Our starting design is a 77-residue minibinder that lies edge to edge with a strand of its target, a bacterial gamma-glutamylcyclotransferase. None of these binders was made or tested; all structures and binding effects are predictions.

Target: MQARSRVIMRVLYFAYGSNMSSERLRSRISFMQIISRALLKDWKVVFNKRSNDGSGKANLVESPGAVTWGVLYEIDVQDLDTLDKIEAGYEHTTVRIWTPDGNVVEAVTYISENLTDDPRAYKWYKELILSGARENNLPQDYIAYLEELPVKPNSDSETAG

Starting binder: MKRKRSLVMTAEMSPDNTARGRVTFDDGSADAPLSIRRRRDGSEFTLTPLDARLDDAKSARALSSSRNRVRIELIFD

Here is the predicted structure of the unmutated complex.
Amino acid sequence: MQARSRVIMRVLYFAYGSNMSSERLRSRISFMQIISRALLKDWKVVFNKRSNDGSGKANLVESPGAVTWGVLYEIDVQDLDTLDKIEAGYEHTTVRIWTPDGNVVEAVTYISENLTDDPRAYKWYKELILSGARENNLPQDYIAYLEELPVKPNSDSETAG
Amino acid sequence: MKRKRSLVMTAEMSPDNTARGRVTFDDGSADAPLSIRRRRDGSEFTLTPLDARLDDAKSARALSSSRNRVRIELIFD
């Protein structure tokens, strides 16, 4: 049978920063579906990515024995171009992540070499991350780790970044 | 000049219209898995790579489809 069927290409995306908020991600791309929470081994999240707003943003640093929890999404492959633009200053890369069913899959994520000397986020940005972490029921000890990450005093709290 | 290339895979569909497909590369590397979902009426397939080597496949087309078998061409940029 000649192919009359439409084929949709998707891609797996691992979010560990503010895009763990599904409301935030849905506002930025055209299609997304939450798959599950997911575990990245041997990396830890820090706020060391330089931002033009003077703060540090979420980033990953390789750290044997550490873990990063995040959210695995399925997105339209065409939205990967949109994410690349939104995540200017990061490079998309591939990571192996563990899902709750015990499987390992490869997913796109964003890591940056554009680091700040002051690795502290604004409080509003950290609160977005915490909101996404709670939305997705990330482990309580991981949420406690996120709560302890340093923030800088915010003179510009209404600005989104 | 770079030319688009394609790879063809065959997958056995489950009665629930899902499959785990595998793409074989000609360089001796391990096969790359992907998840396949088919609409009940056969009009649409959704392909989700589980291996990053397939993320460069920006488009695909179904070459043939029967109740329990599908052939799909993945087109790489």

Binder S43, F45 and L47, in and just before strand 4, form backbone hydrogen bonds with target R6, I8 and R10. The following loop reaches target E106, while binder R37 and T48 engage target E74. Each mutant changes the best binder so far, the template.

What's the binding verdict on S43→L, T48→I and K58→L? Unfavorable: much weaker predicted binding. T48 hydrogen-bonds to target E74 using a hydroxyl that isoleucine lacks. That loss may matter, but with three changes and no reliable placement, we cannot assign blame.

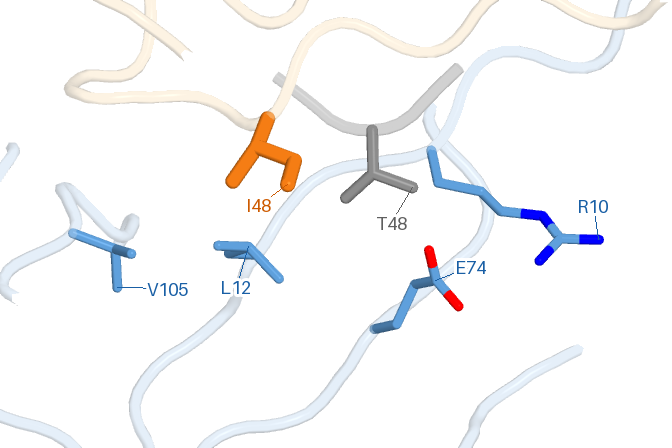
T48→I overlaid on the template's pose, old side chain gray and new orange, with target R10, L12, E74 and V105 blue. In every panel, a dashed line is a polar contact in that particular model; the text counts only contacts that most of the models share.

Would the S43→Y, P49→F, L63→G mutant bind less well than the template? Yes, far less well, by prediction. P49 rests against target M9 in the template, but the mutant finds no convincing position. Glycine may loosen strand 5, or tyrosine may crowd the loop beside target R6.

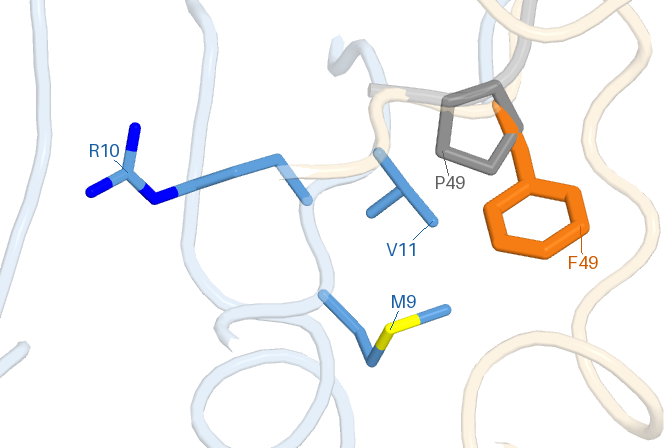
P49→F beside target M9, R10 and V11.

Consider R37→E, S43→G and L74→N. Do they raise, lower or preserve predicted binding? They lower it sharply, leaving the pose uncertain. Binder R37 forms a salt bridge with target E74, which glutamate would likely repel. Binder L74 only grazes target M9, though it may support the fold.

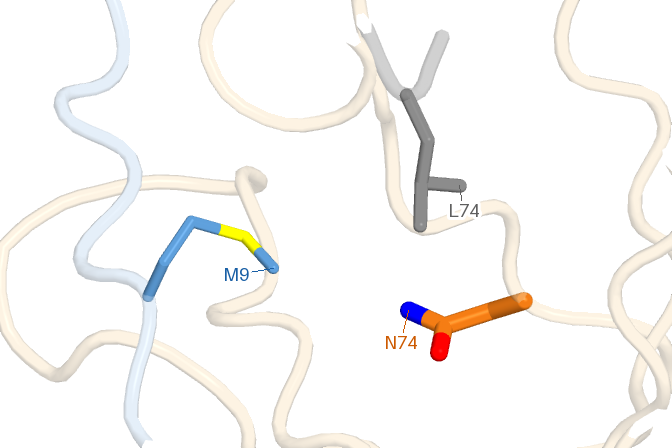
L74→N overlaid on the template's pose, near target M9.

What's the verdict on F45→E, T46→S and K58→H? Unfavorable: computed binding is far weaker, with no dependable pose. F45 lies against target S5 and V7, and T46 against target R10. Putting a charge beside the valine and shrinking a strand-favoring threonine plausibly undermine the pairing.

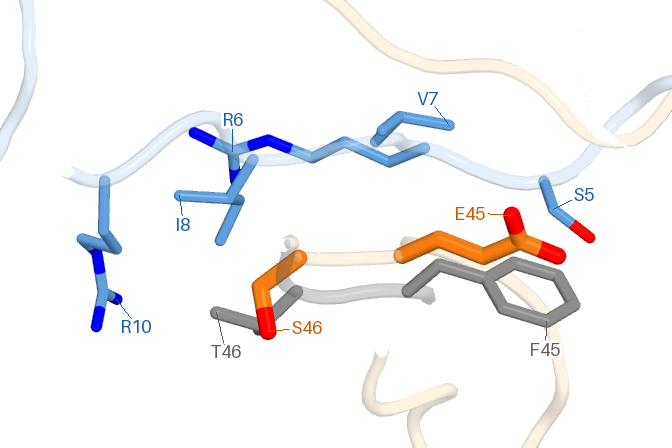
F45→E and T46→S overlaid on the template's pose, along target S5 to I8 and R10.

Would R37→H alone bind less well? Yes, much less well in the model. Histidine makes no lasting target contact from strand 3. Arginine's long reach and salt bridge to target E74 apparently outweigh any repulsion from target R10.

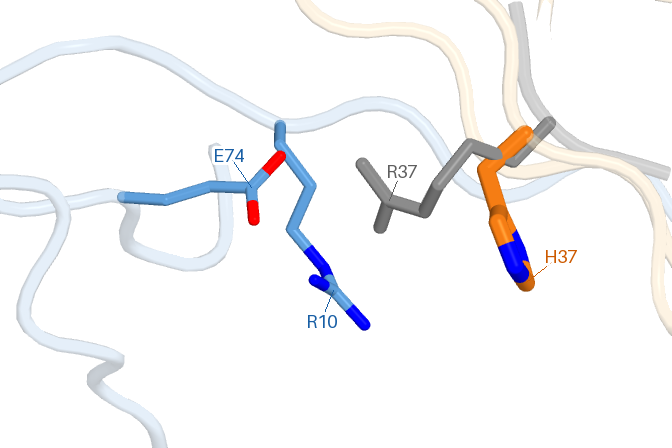
R37→H with target R10 and E74.

Consider L50→T, R61→H and A62→V. Does predicted binding rise, fall or hold? It rises, and this becomes the template. T50 keeps the loop's backbone bond to target E106 and adds packing against target V105. On strand 5, V62 settles against target S5 while H61 stays peripheral. F45 loses contact with target V7. We cannot credit any single change.

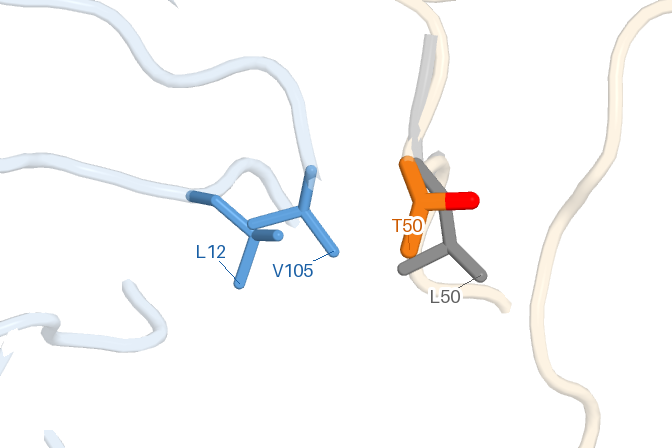
L50→T near target L12 and V105.

What's the verdict on F45→Y, P49→F and D55→F? Favorable: stronger predicted binding, so all three carry forward. Y45 keeps the existing contacts. F49 covers target M9 and V11 and forms a backbone bond with target R10, plausibly using the amide hydrogen that proline lacks. Loop residue 55 extends its reach from target V11 to A107 and V108. Longer strand pairing and better hydrophobic cover probably both help.

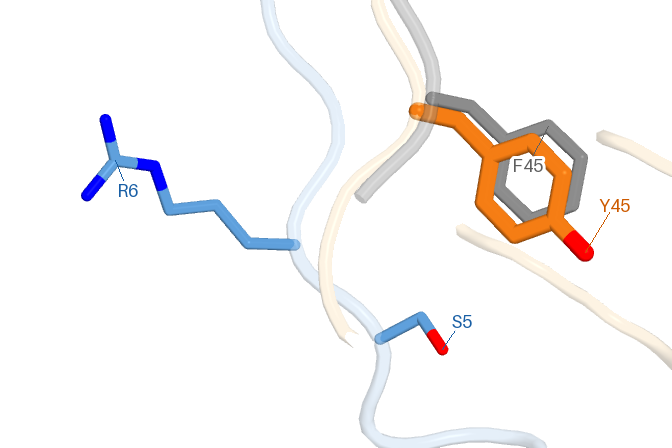
F45→Y beside target S5 and R6.

Would the E44→L, L47→F, A57→V mutant bind less well? Yes, the model has it binding far less well, in a different pose. Position 44 loses its salt bridge to target R6 and meets target M9 instead. Position 47 gives up target V7 and its backbone bond to target R10, suggesting disrupted strand pairing.

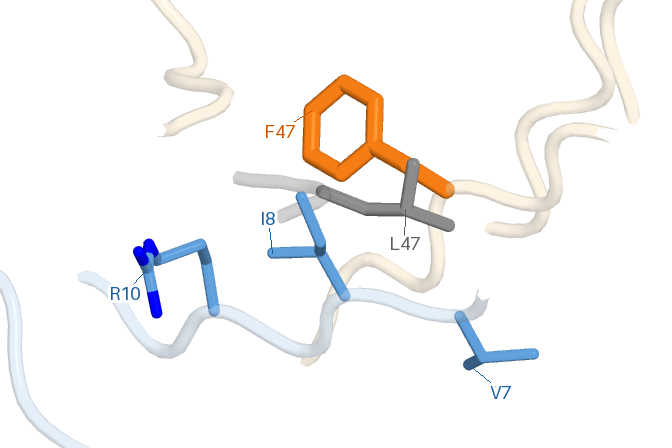
L47→F with target V7, I8 and R10.

Take Y45→T, T46→D and S65→Y. Do they raise, lower or preserve computed binding? They lower it greatly. T45 keeps its backbone bonds but stops packing against target S5. D46 trades packing on target I8 and R10 for a salt bridge to that arginine, while binder R37 loses its bridge to target E74. A new charge pair need not be a net gain.

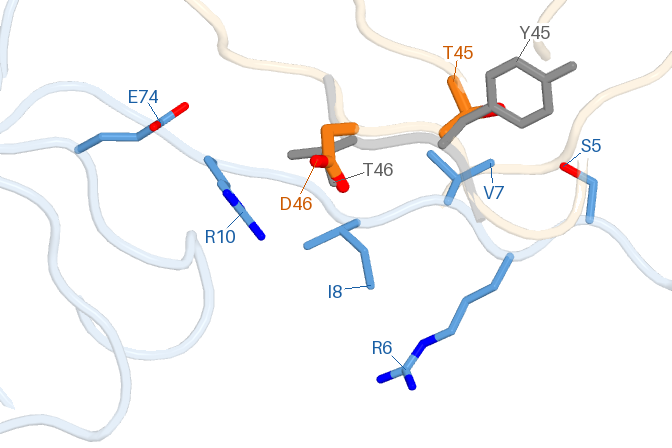
Y45→T and T46→D with target S5 to I8, R10 and E74.

What's the verdict on F55→K, A60→V and V62→I? Unfavorable: much weaker modelled binding. K55 leaves target V11, A107 and V108 for target V77 and a salt bridge with D81. V60 keeps alanine's partners, and I62 shifts from target S5 to V7. Uncovering the hydrophobic patch is a likely cost.

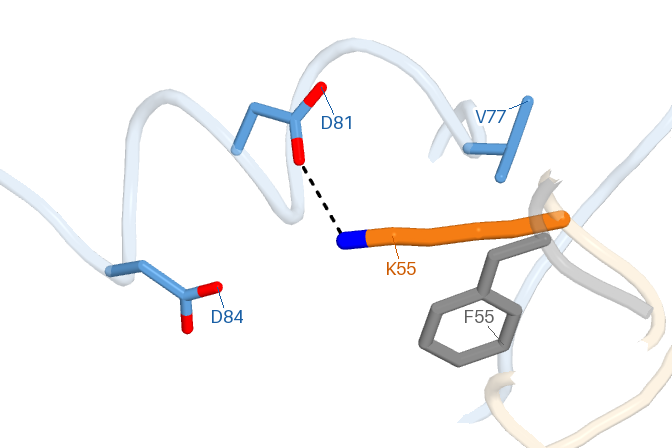
F55→K with the template overlaid on the new pose, near target V77, D81 and D84.

Would E44→K, L47→F and A57→W weaken binding? Yes, severely, says the prediction, and no trustworthy pose emerges. Lysine puts a positive charge where E44 pairs with target R6. Phenylalanine at 47 again comes with changes at 44 and 57, so its own effect remains unknown.

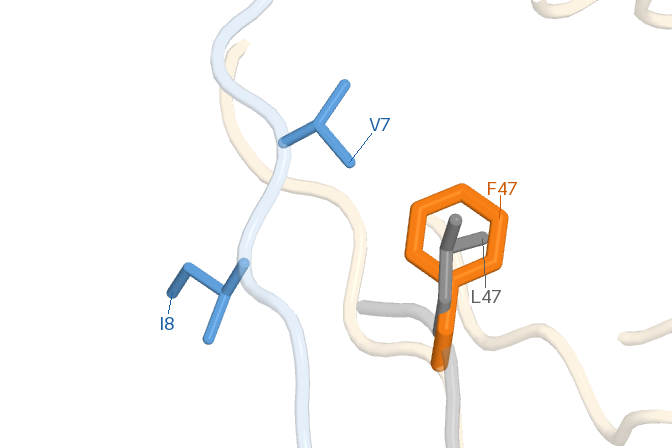
L47→F overlaid on the template's pose, beside target V7 and I8.

Consider F55→H, S59→A and V62→T. Does predicted binding rise, fall or hold? It roughly holds, and the template stays. H55 retains target V11 but not A107 or V108, T62 swaps packing for a hydrogen bond to the backbone of target S5, and A59 remains marginal. Perhaps a ring at 55 suffices, or the new bond compensates.

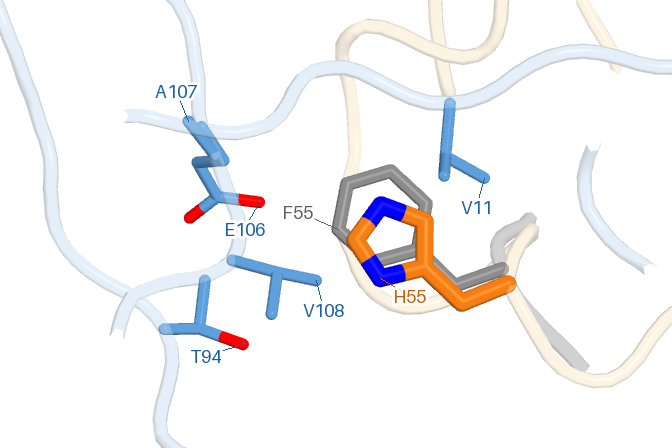
F55→H with target V11, T94 and E106 to V108.

What's the verdict on F49→E, A57→F and A60→E? Unfavorable: expected binding drops steeply, and the binder cannot be placed reliably. In the template, F49 and A60 together cover target V7, M9 and V11. Burying carboxylates against these nonpolar side chains is probably costly.

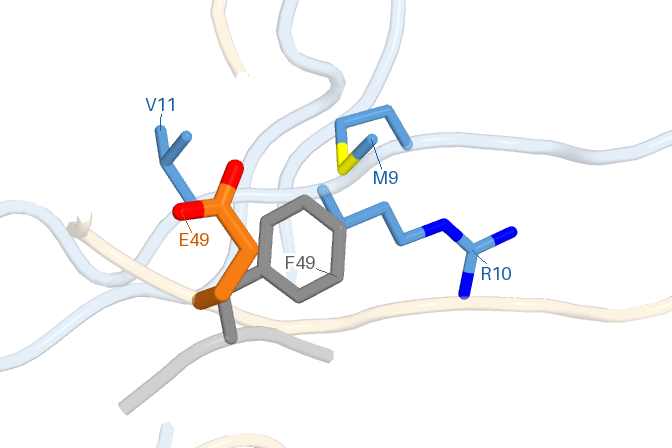
F49→E beside target M9, R10 and V11.

Would the L47→P, F49→I, S65→A mutant bind less well? Yes, predicted binding is weaker. P47 still touches target V7 but loses the backbone bond to target I8, as expected without an amide hydrogen. The smaller I49 keeps target M9 but no longer reaches V11.

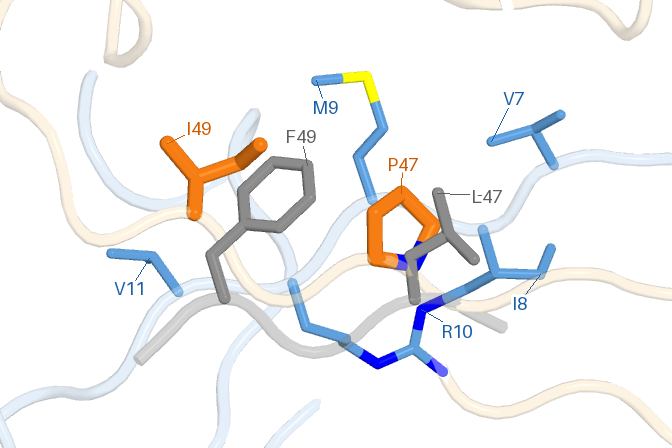
F49→I and L47→P along target V7 to V11.

Consider T50→L alone. Does it raise, lower or preserve modelled binding? It raises it, and the restored leucine joins the template. The backbone bond to target E106 persists while packing on target V105 disappears, so the contacts do not explain the gain. The earlier mutant that introduced threonine may have improved despite it.

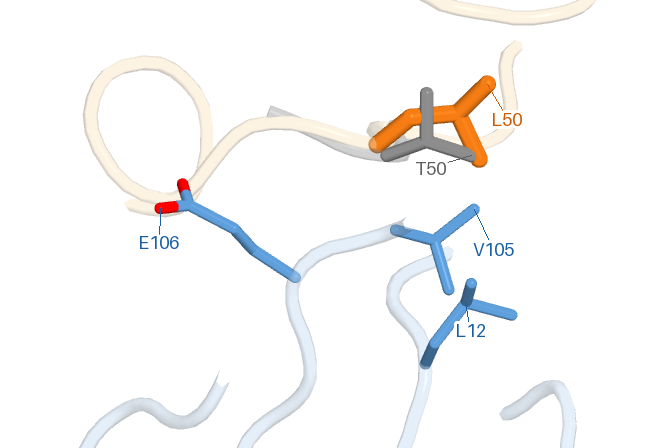
T50→L near target L12, V105 and E106.

What's the verdict on F49→L, L50→G and H61→R? Unfavorable: weaker predicted binding. L49 keeps phenylalanine's contacts and adds target V77, while R61 remains peripheral. But G50 loses the backbone bond to target E106, and T48 stops packing against target R10 and E74. Glycine may leave the loop too flexible.

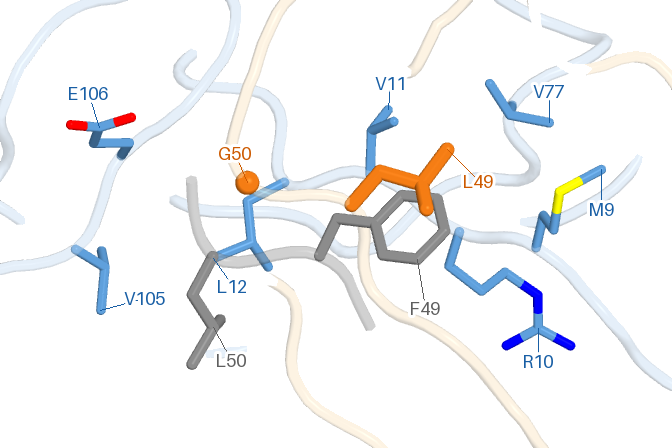
F49→L and L50→G with target M9 to L12, V77, V105 and E106.

Would the S43→N, T48→Q, S59→I mutant bind less well? Yes, far less well, as computed. Contacts at 43 and 59 are unchanged. Q48 still hydrogen-bonds to target E74 but packs only on target L12, and L50 loses its backbone bond to target E106. Threonine's compact shape may matter alongside its hydroxyl.

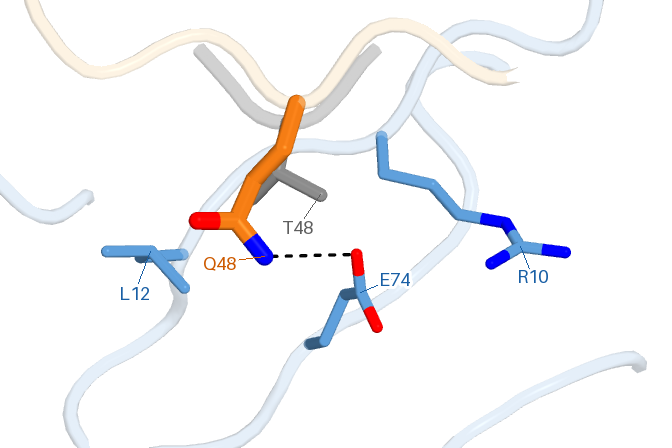
T48→Q with target R10, L12 and E74.

The best design overall carries F45→Y, P49→F, D55→F, R61→H and A62→V. Its interface is confidently modelled, and it is predicted to bind far better than the start.

Final binder: MKRKRSLVMTAEMSPDNTARGRVTFDDGSADAPLSIRRRRDGSEYTLTFLDARLFDAKSAHVLSSSRNRVRIELIFD

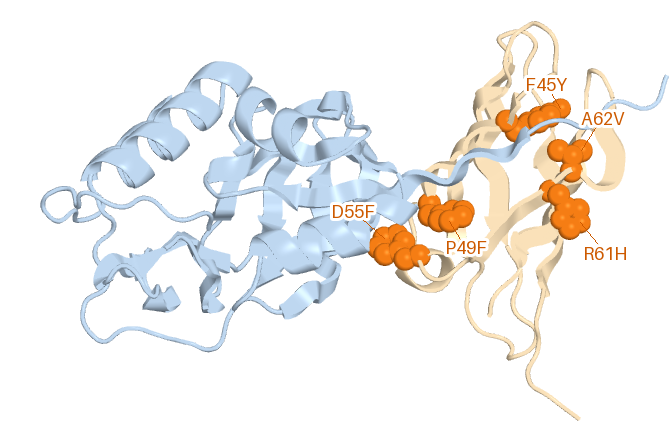
The final complex, target pale blue and binder pale orange, with side chains that differ from the start as orange spheres.

So what does this target want? The predictions favor a binder strand whose backbone at 43, 45, 47 and 49 pairs with target R6, I8 and R10, followed by a loop bonded to target E106, with leucine preferred over threonine at 50. They favor an aromatic ring at 45 and nonpolar cover for target V7, M9 and V11, supplied by binder L47, F49, F55 and A60.

Among polar contacts, they favor binder R37 and compact T48 facing target E74, and binder E44 facing target R6, with T46 packed between. They disfavor mutants that put charges at 45, 49 or 60, lysine at 55, proline within the paired strand, or glycine at 50. Only positions 37 and 50 are changed alone, so the other preferences remain inferences from combined changes.